Client: My target is the Mini-circle protein from Actinomycetes, and my binder is a nanobody directed at a site made of helices and loops.

Target sequence: MSTMTNTGTDTREKEVLLSALEGTRRHVLTALEGLTDEQLRQPKLPSGWHALGLVQHLTLSDERYWFRCVMGGESTDYFPEGPNAEWQVDPEEPAADVIRRYQEECRRSDELIAATSLDAPPKAPDPTWAEWNMSYPDLRSVIMHVITETAAHAGHMDATRELIDGHQWVVL

Starting nanobody: QLQLVESGGGLVQAGGSLRLSCTASGSSGGMGWFRQGPGKEREFVAYIFVIDGGTYYADSVKGRFTISRDNAKNTLYLQMNSLKSEDTAVYYCAALLGGKGFSDVWGKGTRVTVSS

Predicted complex (target, then binder):
Amino acid sequence: MSTMTNTGTDTREKEVLLSALEGTRRHVLTALEGLTDEQLRQPKLPSGWHALGLVQHLTLSDERYWFRCVMGGESTDYFPEGPNAEWQVDPEEPAADVIRRYQEECRRSDELIAATSLDAPPKAPDPTWAEWNMSYPDLRSVIMHVITETAAHAGHMDATRELIDGHQWVVL
Amino acid sequence: QLQLVESGGGLVQAGGSLRLSCTASGSSGGMGWFRQGPGKEREFVAYIFVIDGGTYYADSVKGRFTISRDNAKNTLYLQMNSLKSEDTAVYYCAALLGGKGFSDVWGKGTRVTVSS
């Protein structure tokens, strides 16, 4: 049985997916530009999360979990314990370090994606998926999931930014 | 501390209809219904994804059951039509939480009995 050879179609599809993923990540980071550390930590909705916590959530629950753990097989031991713990940023940790870790994780995700066929199955699938009749059979579906999650959170960031200082994300 | 409270279960004749409700104390990424019939394993019934409203159904209920959500009330519904005796079960509301993988939270269930 031969290894599936990815052709120009797989390369083009991967380029489209990576472009979309990068676009949503850039949106998240652009929405934060110019805010102070204190502004990044202001909860603006009754649910109590703040912008910096959202960045940390994307780092741990979306980028690292889905690419390094699910697709790559790495342990989930990094994940903080407790309810909503990935949203709770250490008050003494500088905002720049939280943002840097997100960017570093995105680069690691890109390296995994570049080295992996879109048809490759997860190395560490989650048993909960089958119970909920969910399917993430390959890297393609995992990338789409992270795009969807990141895009939704980019919209949340836009609303939060406007509540902080009135800056509006306008798409013409 | 997401909490889920089901209601609307009861006794209904075969061919009849019943509507289940599940009120959540907060938001989640997705919500669904499961059921456990007498002597059977718990099985998936239906799921709704919050972001895009996509709905998914077990084959055994497709075309008869409709899942929906009122986002303003954090309430999940299951409209059950053309009920059969094999739909007799305890119906559980469940929510997927973010975080490590898909953490889930379950309600206590509401009993549905379909009589012939």
């Amino acid at each position: 049985m031969s290894t599936m050879t990815n052709t120009g179609t797989d390369t083009r599809e991967k380029e489209v997916l990576l472009s979309a993923l990068e676009g949503t990540r850039r949106h998240v980071l652009t929405a934060l530009e110019g805010l102070t550390d204190e502004q990044l930590r202001q909860p603006k909705l009754p649910s109590g999360w703040h912008a910096l916590g959202l960045v940390q959530h994307l780092t741990l629950s979306d980028e690292r979990y889905w690419f390094r753990c699910v697709m790559g097989g790495e342990s989930t031991d990094y994940f903080p314990e407790g309810p909503n713990a990935e949203w709770q940023v250490d008050p003494e940790e500088p905002a720049a370090d939280v943002i840097r870790r997100y960017q570093e994780e995105c680069r690691r995700s890109d390296e995994l994606i570049a080295a992996t066929s879109l048809d490759a199955p997860p190395k560490a699938p989650d048993p909960t998926w089958a119970e909920w009749n969910m399917s993430y059979p390959d890297l393609r579906s995992v990338i789409m999931h992270v795009i969807t999650e990141t895009a939704a959170h980019a919209g949340h960031m836009d609303a939060t930014r406007e509540l902080i200082d009135g800056h509006q994300w306008v798409v013409l | 501390q997401l909490q889920l409270v089901e209601s609307g279960g009861g006794l209904v004749q075969a061919g009849g209809s019943l509507r289940l409700s599940c009120t959540a104390s907060g938001s989640s990424g997705g919500m669904g219904w499961f059921r456990q019939g007498p002597g059977k394993e718990r099985e998936f019934v239906a799921y709704i994804f919050v972001i895009d409203g996509g709905t998914y159904y077990a084959d055994s209920v497709k075309g008869r059951f409709t899942i929906s959500r009122d986002n303003a009330k954090n309430t999940l519904y299951l409209q059950m039509n053309s009920l059969k005796s094999e739909d007799t079960a305890v119906y559980y509301c469940a929510a997927l939480l973010g975080g490590k993988g898909f953490s889930d939270v379950w309600g206590k269930g509401t009993r549905v009995t379909v009589s012939s």

What holds them together?

Consultant: All structures and outcomes here come from prediction rather than measurement, so real binding may differ. Numbering is sequential along each chain, not by an antibody scheme. The target's Trp132 is the hub, surrounded by the binder's Phe34, Phe44, Tyr47, Ala94, Leu96 and Asp104. Binder Phe102 rests on a neighboring patch that includes target Trp66, Trp129 and Met134.

Client: The first trial changes the binder's glycine 101 to valine. What happens?

Consultant: Predicted binding is about the same. The glycine only grazes target Tyr65 and Asp126, whereas valine rests against Ser61 and Tyr65. Other contacts form too, but binder Leu96 loses target Met134, which may offset them. The start remains the running best.

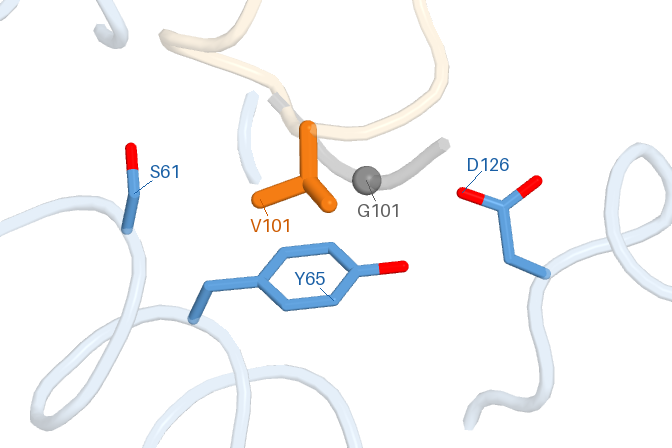
Glycine 101 to valine near target Ser61, Tyr65 and Asp126, with the old side chain gray, the new one orange and target residues blue. Only one of the repeated predictions is pictured each time, with dashes for its possible hydrogen bonds; some don't hold up in repeat predictions, and the text doesn't count them.

Client: What about leucine 96 to valine with glycine 101 to tyrosine?

Consultant: That is a poorer predicted binder. Leu96 lies against target Trp132 and Met134, which a shorter valine may not reach. The variant has no reliable placement, though, and neither substitution can be blamed alone.

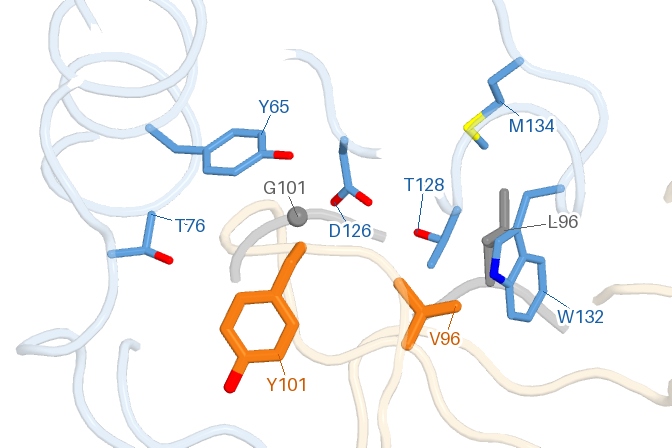
Leucine 96 to valine and glycine 101 to tyrosine, with target Tyr65, Asp126, Trp132 and Met134.

Client: And alanine 95 to aspartate?

Consultant: Predicted binding is weaker. Ala95 just brushes target Trp132, and the variant's position is uncertain. A larger, charged side chain may unsettle the binder's flanking Ala94 and Leu96.

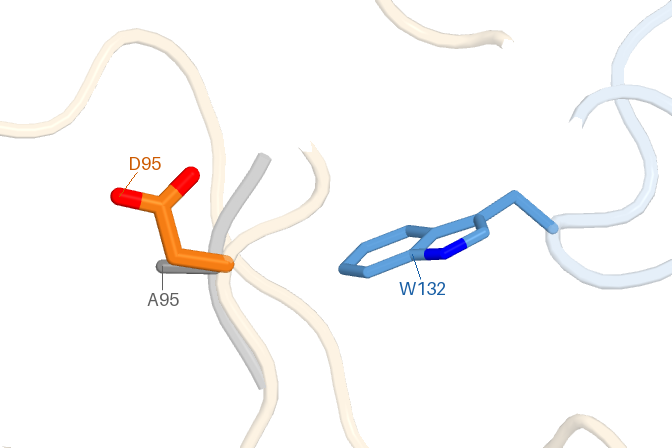
Alanine 95 to aspartate near target Trp132, laid onto the earlier design's pose.

Client: How does glycine 99 to glutamine fare with aspartate 104 to lysine?

Consultant: The pair is expected to reduce affinity. Gly99 skims target residues including Ser61 and Glu86. Asp104 hydrogen-bonds to target Trp132 but sits near the similarly charged Glu131. Lysine might seem a remedy, yet no dependable complex emerges, and its effect cannot be separated from glutamine's.

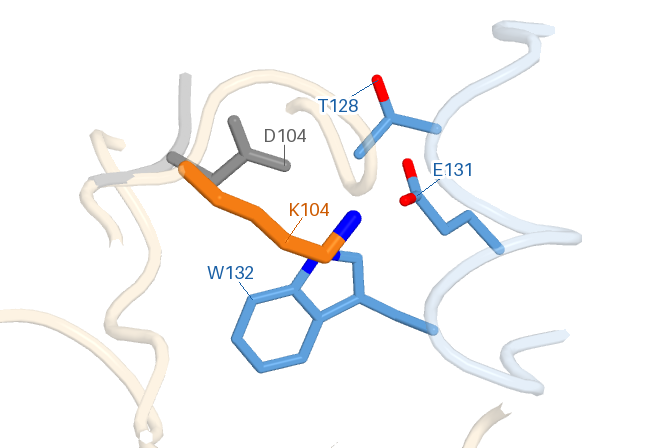
Aspartate 104 to lysine near target Thr128, Glu131 and Trp132, overlaid on the earlier pose.

Client: What does glycine 29 to tyrosine do?

Consultant: It gives a predicted gain. The glycine has no lasting contact, while tyrosine reaches far enough to hydrogen-bond to target His57, a plausible reason. Binder Ile51 also meets target Glu149, although binder Phe44 leaves target Trp132. This becomes the running best.

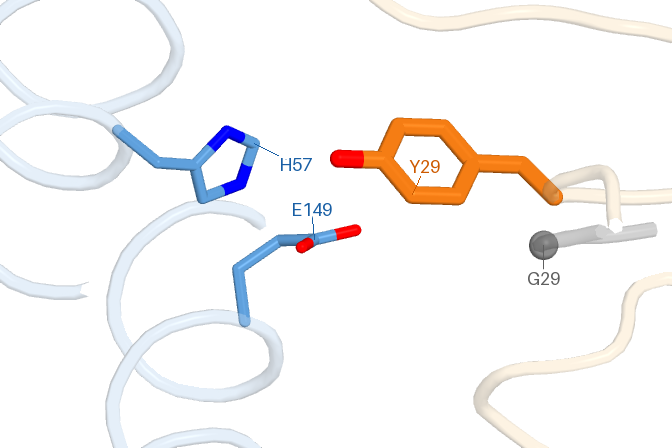
Glycine 29 to tyrosine, with target His57 and Glu149.

Client: On that background, what about leucine 96 to phenylalanine?

Consultant: Predicted binding is far weaker. Leucine fits against target Trp132 and Met134, and the variant cannot be placed with confidence. A rigid ring is probably the wrong shape there, despite being hydrophobic.

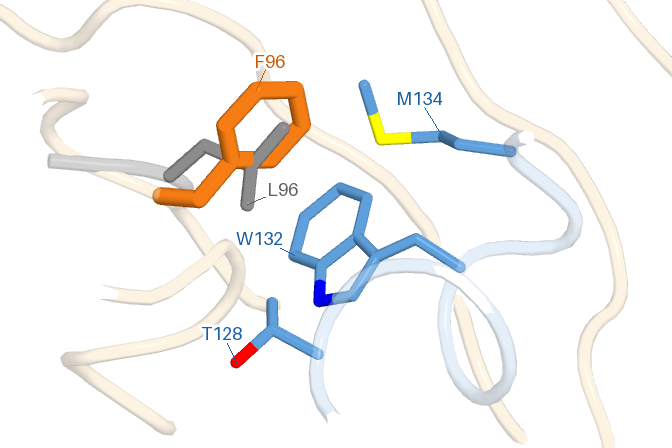
Leucine 96 to phenylalanine near target Trp132 and Met134, overlaid on the earlier pose.

Client: And alanine 95 to valine?

Consultant: That is a large predicted loss, with no clear binding arrangement. Alanine's faint contact with target Trp132 does not explain it. Since aspartate also loses, this position may simply need a small residue.

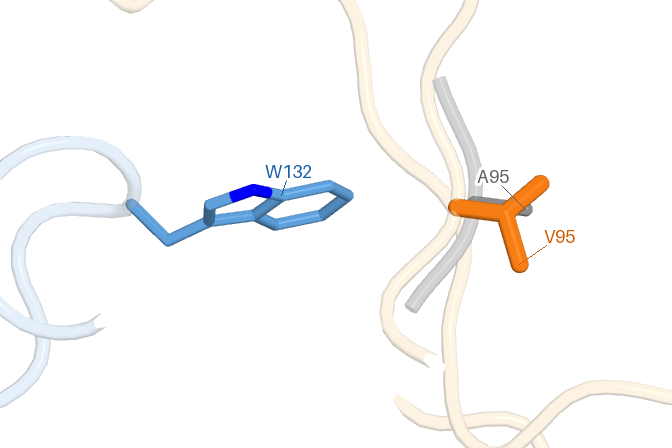
Alanine 95 to valine beside target Trp132, overlaid on the earlier pose.

Client: What comes of glycine 99 to arginine?

Consultant: It is predicted to be very harmful. In the running best, the Gly99 backbone hydrogen-bonds to target Ser61 and Glu86. Arginine's contacts are uncertain, but its bulk may prevent that close approach.

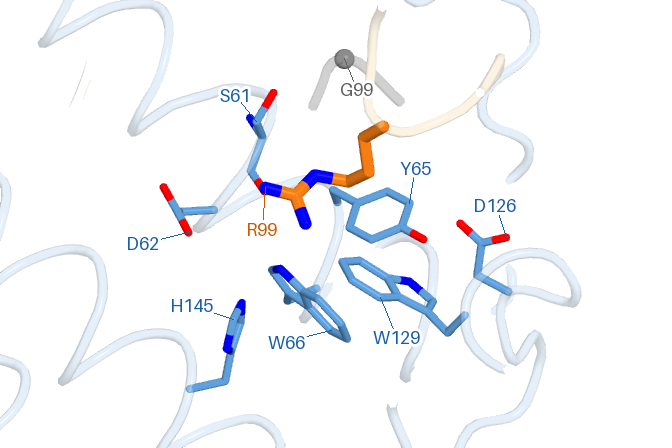
Glycine 99 to arginine, with target Ser61, Asp62, Tyr65 and Trp66.

Client: How about tyrosine 47 to phenylalanine?

Consultant: Affinity is expected to fall. Tyr47 leans on target Trp132 and Met134. Phenylalanine keeps the ring, suggesting that the hydroxyl matters, but neither those contacts nor the poorly defined variant complex shows why.

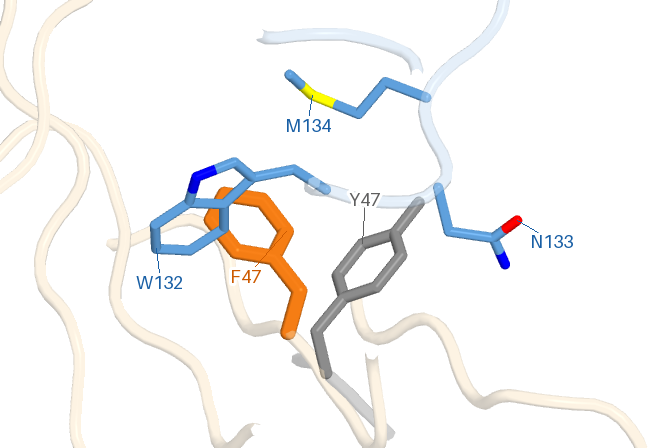
Tyrosine 47 to phenylalanine, with target Trp132, Asn133 and Met134.

Client: And glycine 99 to aspartate plus lysine 100 to arginine?

Consultant: Together they make a much poorer predicted binder, with no settled position. At stake are Gly99's backbone bonds, along with Lys100's contact with target Phe79 and salt bridge to target Glu81. Either substitution could contribute.

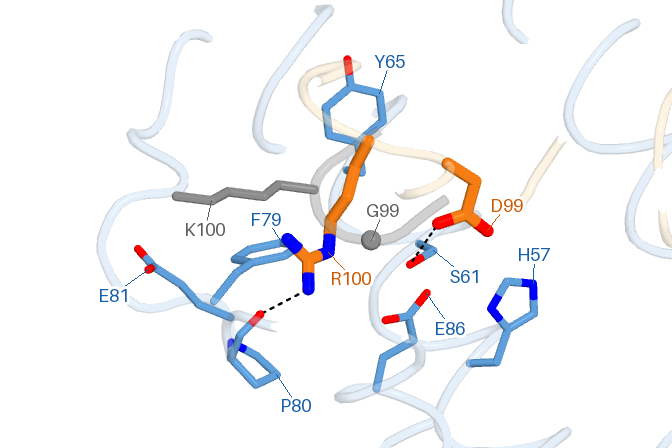
Glycine 99 to aspartate and lysine 100 to arginine, with target Ser61, Phe79, Glu81 and Glu86.

Client: What happens with phenylalanine 102 to asparagine?

Consultant: Predicted binding weakens sharply. In the running best, Phe102 nestles against target Trp66, Met134 and His145. Small, polar asparagine probably cannot replace that broad nonpolar surface, and no convincing complex results.

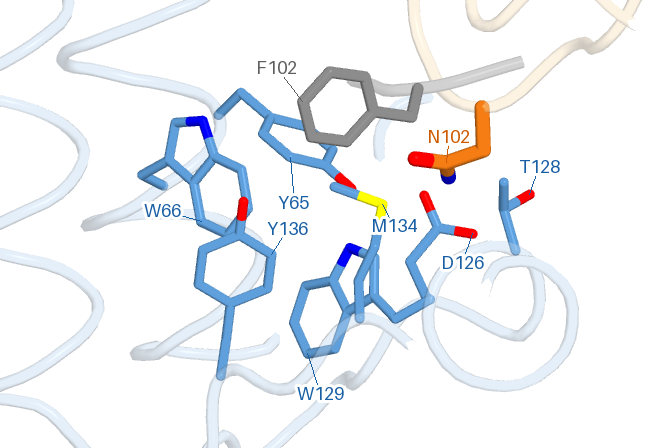
Phenylalanine 102 to asparagine near target Trp66, Trp129 and Met134, overlaid on the earlier pose.

Client: What about methionine 31 to phenylalanine with glycine 99 to glutamate?

Consultant: The predicted loss is large. Met31 hardly reaches target Trp132, and the new contacts cannot be trusted. The effects are entangled, although every variant replacing Gly99 so far does worse.

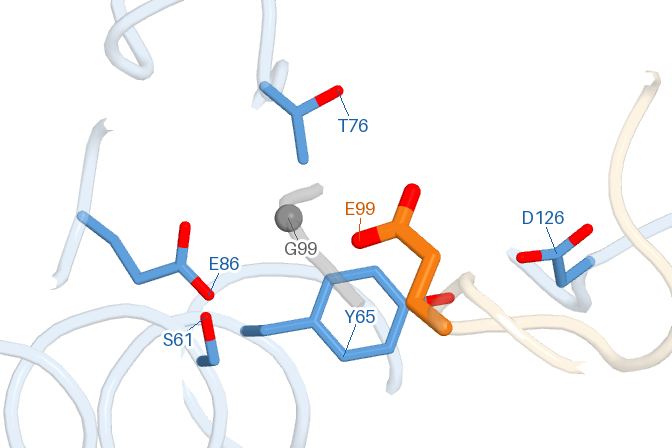
Glycine 99 to glutamate near target Ser61, Tyr65 and Glu86, overlaid on the earlier pose.

Client: And lysine 100 to methionine?

Consultant: It is predicted to be harmless, but no better. Methionine gives up the salt bridge to target Glu81, keeps Phe79, and adds Leu60, Ser61, Pro80 and Glu86, with a backbone hydrogen bond to Ser61. Binder Tyr29 switches its bond from target His57 to Glu149. The trade seems even, and the running best keeps lysine.

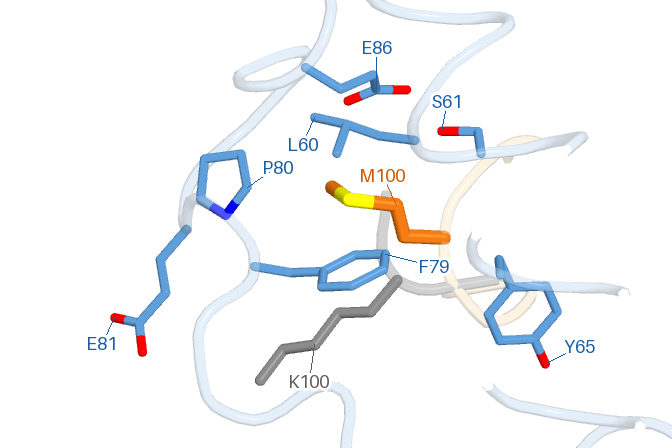
Lysine 100 to methionine, with target Leu60, Ser61, Phe79 and Glu81.

Client: How does glycine 32 to tyrosine fare?

Consultant: It is expected to reduce affinity greatly. Gly32 lies at the fringe of target Trp132. The variant's placement is unreliable, but a bulky ring could crowd the space that tryptophan occupies.

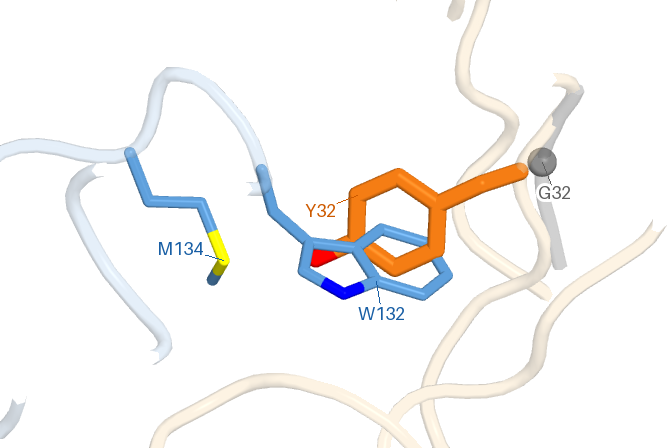
Glycine 32 to tyrosine near target Trp132 and Met134, overlaid on the earlier pose.

Client: What about aspartate 104 to threonine?

Consultant: Predicted binding is stronger. Threonine keeps the packing and hydrogen bond with target Trp132 and replaces the likely repulsion from Glu131 with a hydrogen bond. That apparently outweighs three lost contacts: binder Tyr29, Arg42 and Phe102 with target His57, Glu131 and Met134, respectively. Thr104 joins the running best.

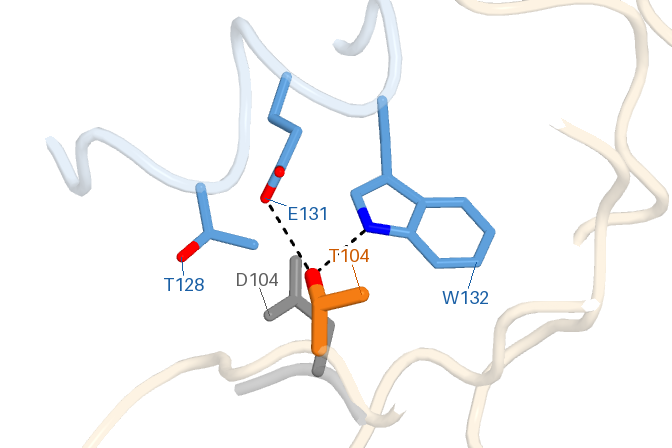
Aspartate 104 to threonine, with target Thr128, Glu131 and Trp132.

Client: And glycine 98 to methionine?

Consultant: This is predicted to be helpful and is carried forward. Glycine makes no consistent contact, whereas methionine settles against target Ser61 and Tyr65, probably covering unused surface with its flexible, nonpolar chain.

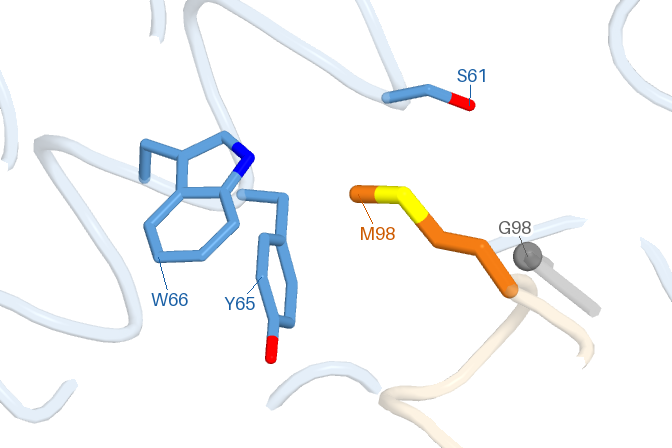
Glycine 98 to methionine, with target Ser61, Tyr65 and Trp66.

Client: What of methionine 98 to leucine with serine 103 to tyrosine?

Consultant: The pair is expected to enhance affinity, and both stay. Leucine meets target Ser61 and Tyr65 as methionine does, and tyrosine, like serine, only grazes target Thr128. These contacts do not explain the gain, and neither substitution earns sole credit.

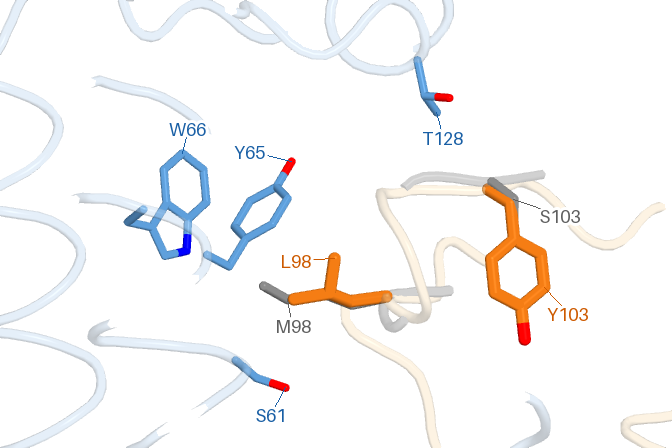
Methionine 98 to leucine and serine 103 to tyrosine, with target Ser61, Tyr65 and Thr128.

Client: Which design is best overall?

Consultant: The one carrying Tyr29, Leu98, Tyr103 and Thr104. It is a far better predicted binder than the start, with a confidently modelled interface.

Final nanobody: QLQLVESGGGLVQAGGSLRLSCTASGSSYGMGWFRQGPGKEREFVAYIFVIDGGTYYADSVKGRFTISRDNAKNTLYLQMNSLKSEDTAVYYCAALLLGKGFYTVWGKGTRVTVSS

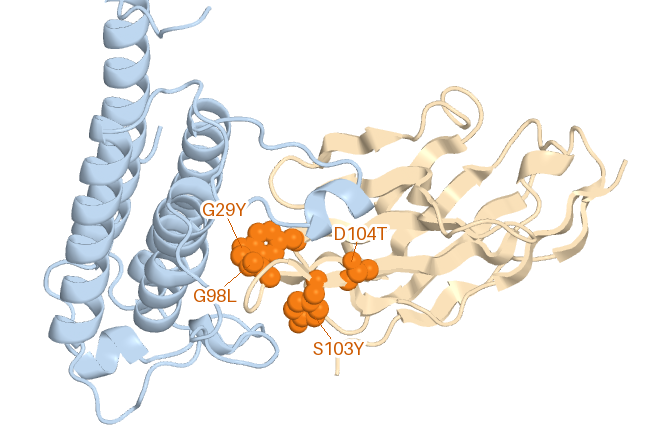
The whole final complex, with the target pale blue, the binder pale orange and side chains that differ from the start as orange spheres.

Client: So what does this target want from a binder?

Consultant: The predictions favor an aromatic and aliphatic cradle for target Trp132, built from binder Phe34, Phe44, Tyr47, Ala94 and Leu96, plus binder Phe102 against target Trp66 and Trp129. They favor a neutral hydrogen-bonding residue at binder position 104, beside target Glu131, and a nonpolar chain at 98, against target Tyr65. Tyrosine at binder position 29 is also favored, though its hydrogen bond does not persist, and position 100 accepts lysine or methionine against target Phe79.

In the binder, the predictions argue against enlarging Gly32, Ala95 or Gly99, putting phenylalanine at 96, removing Tyr47's hydroxyl, or trading Phe102 for a small polar residue.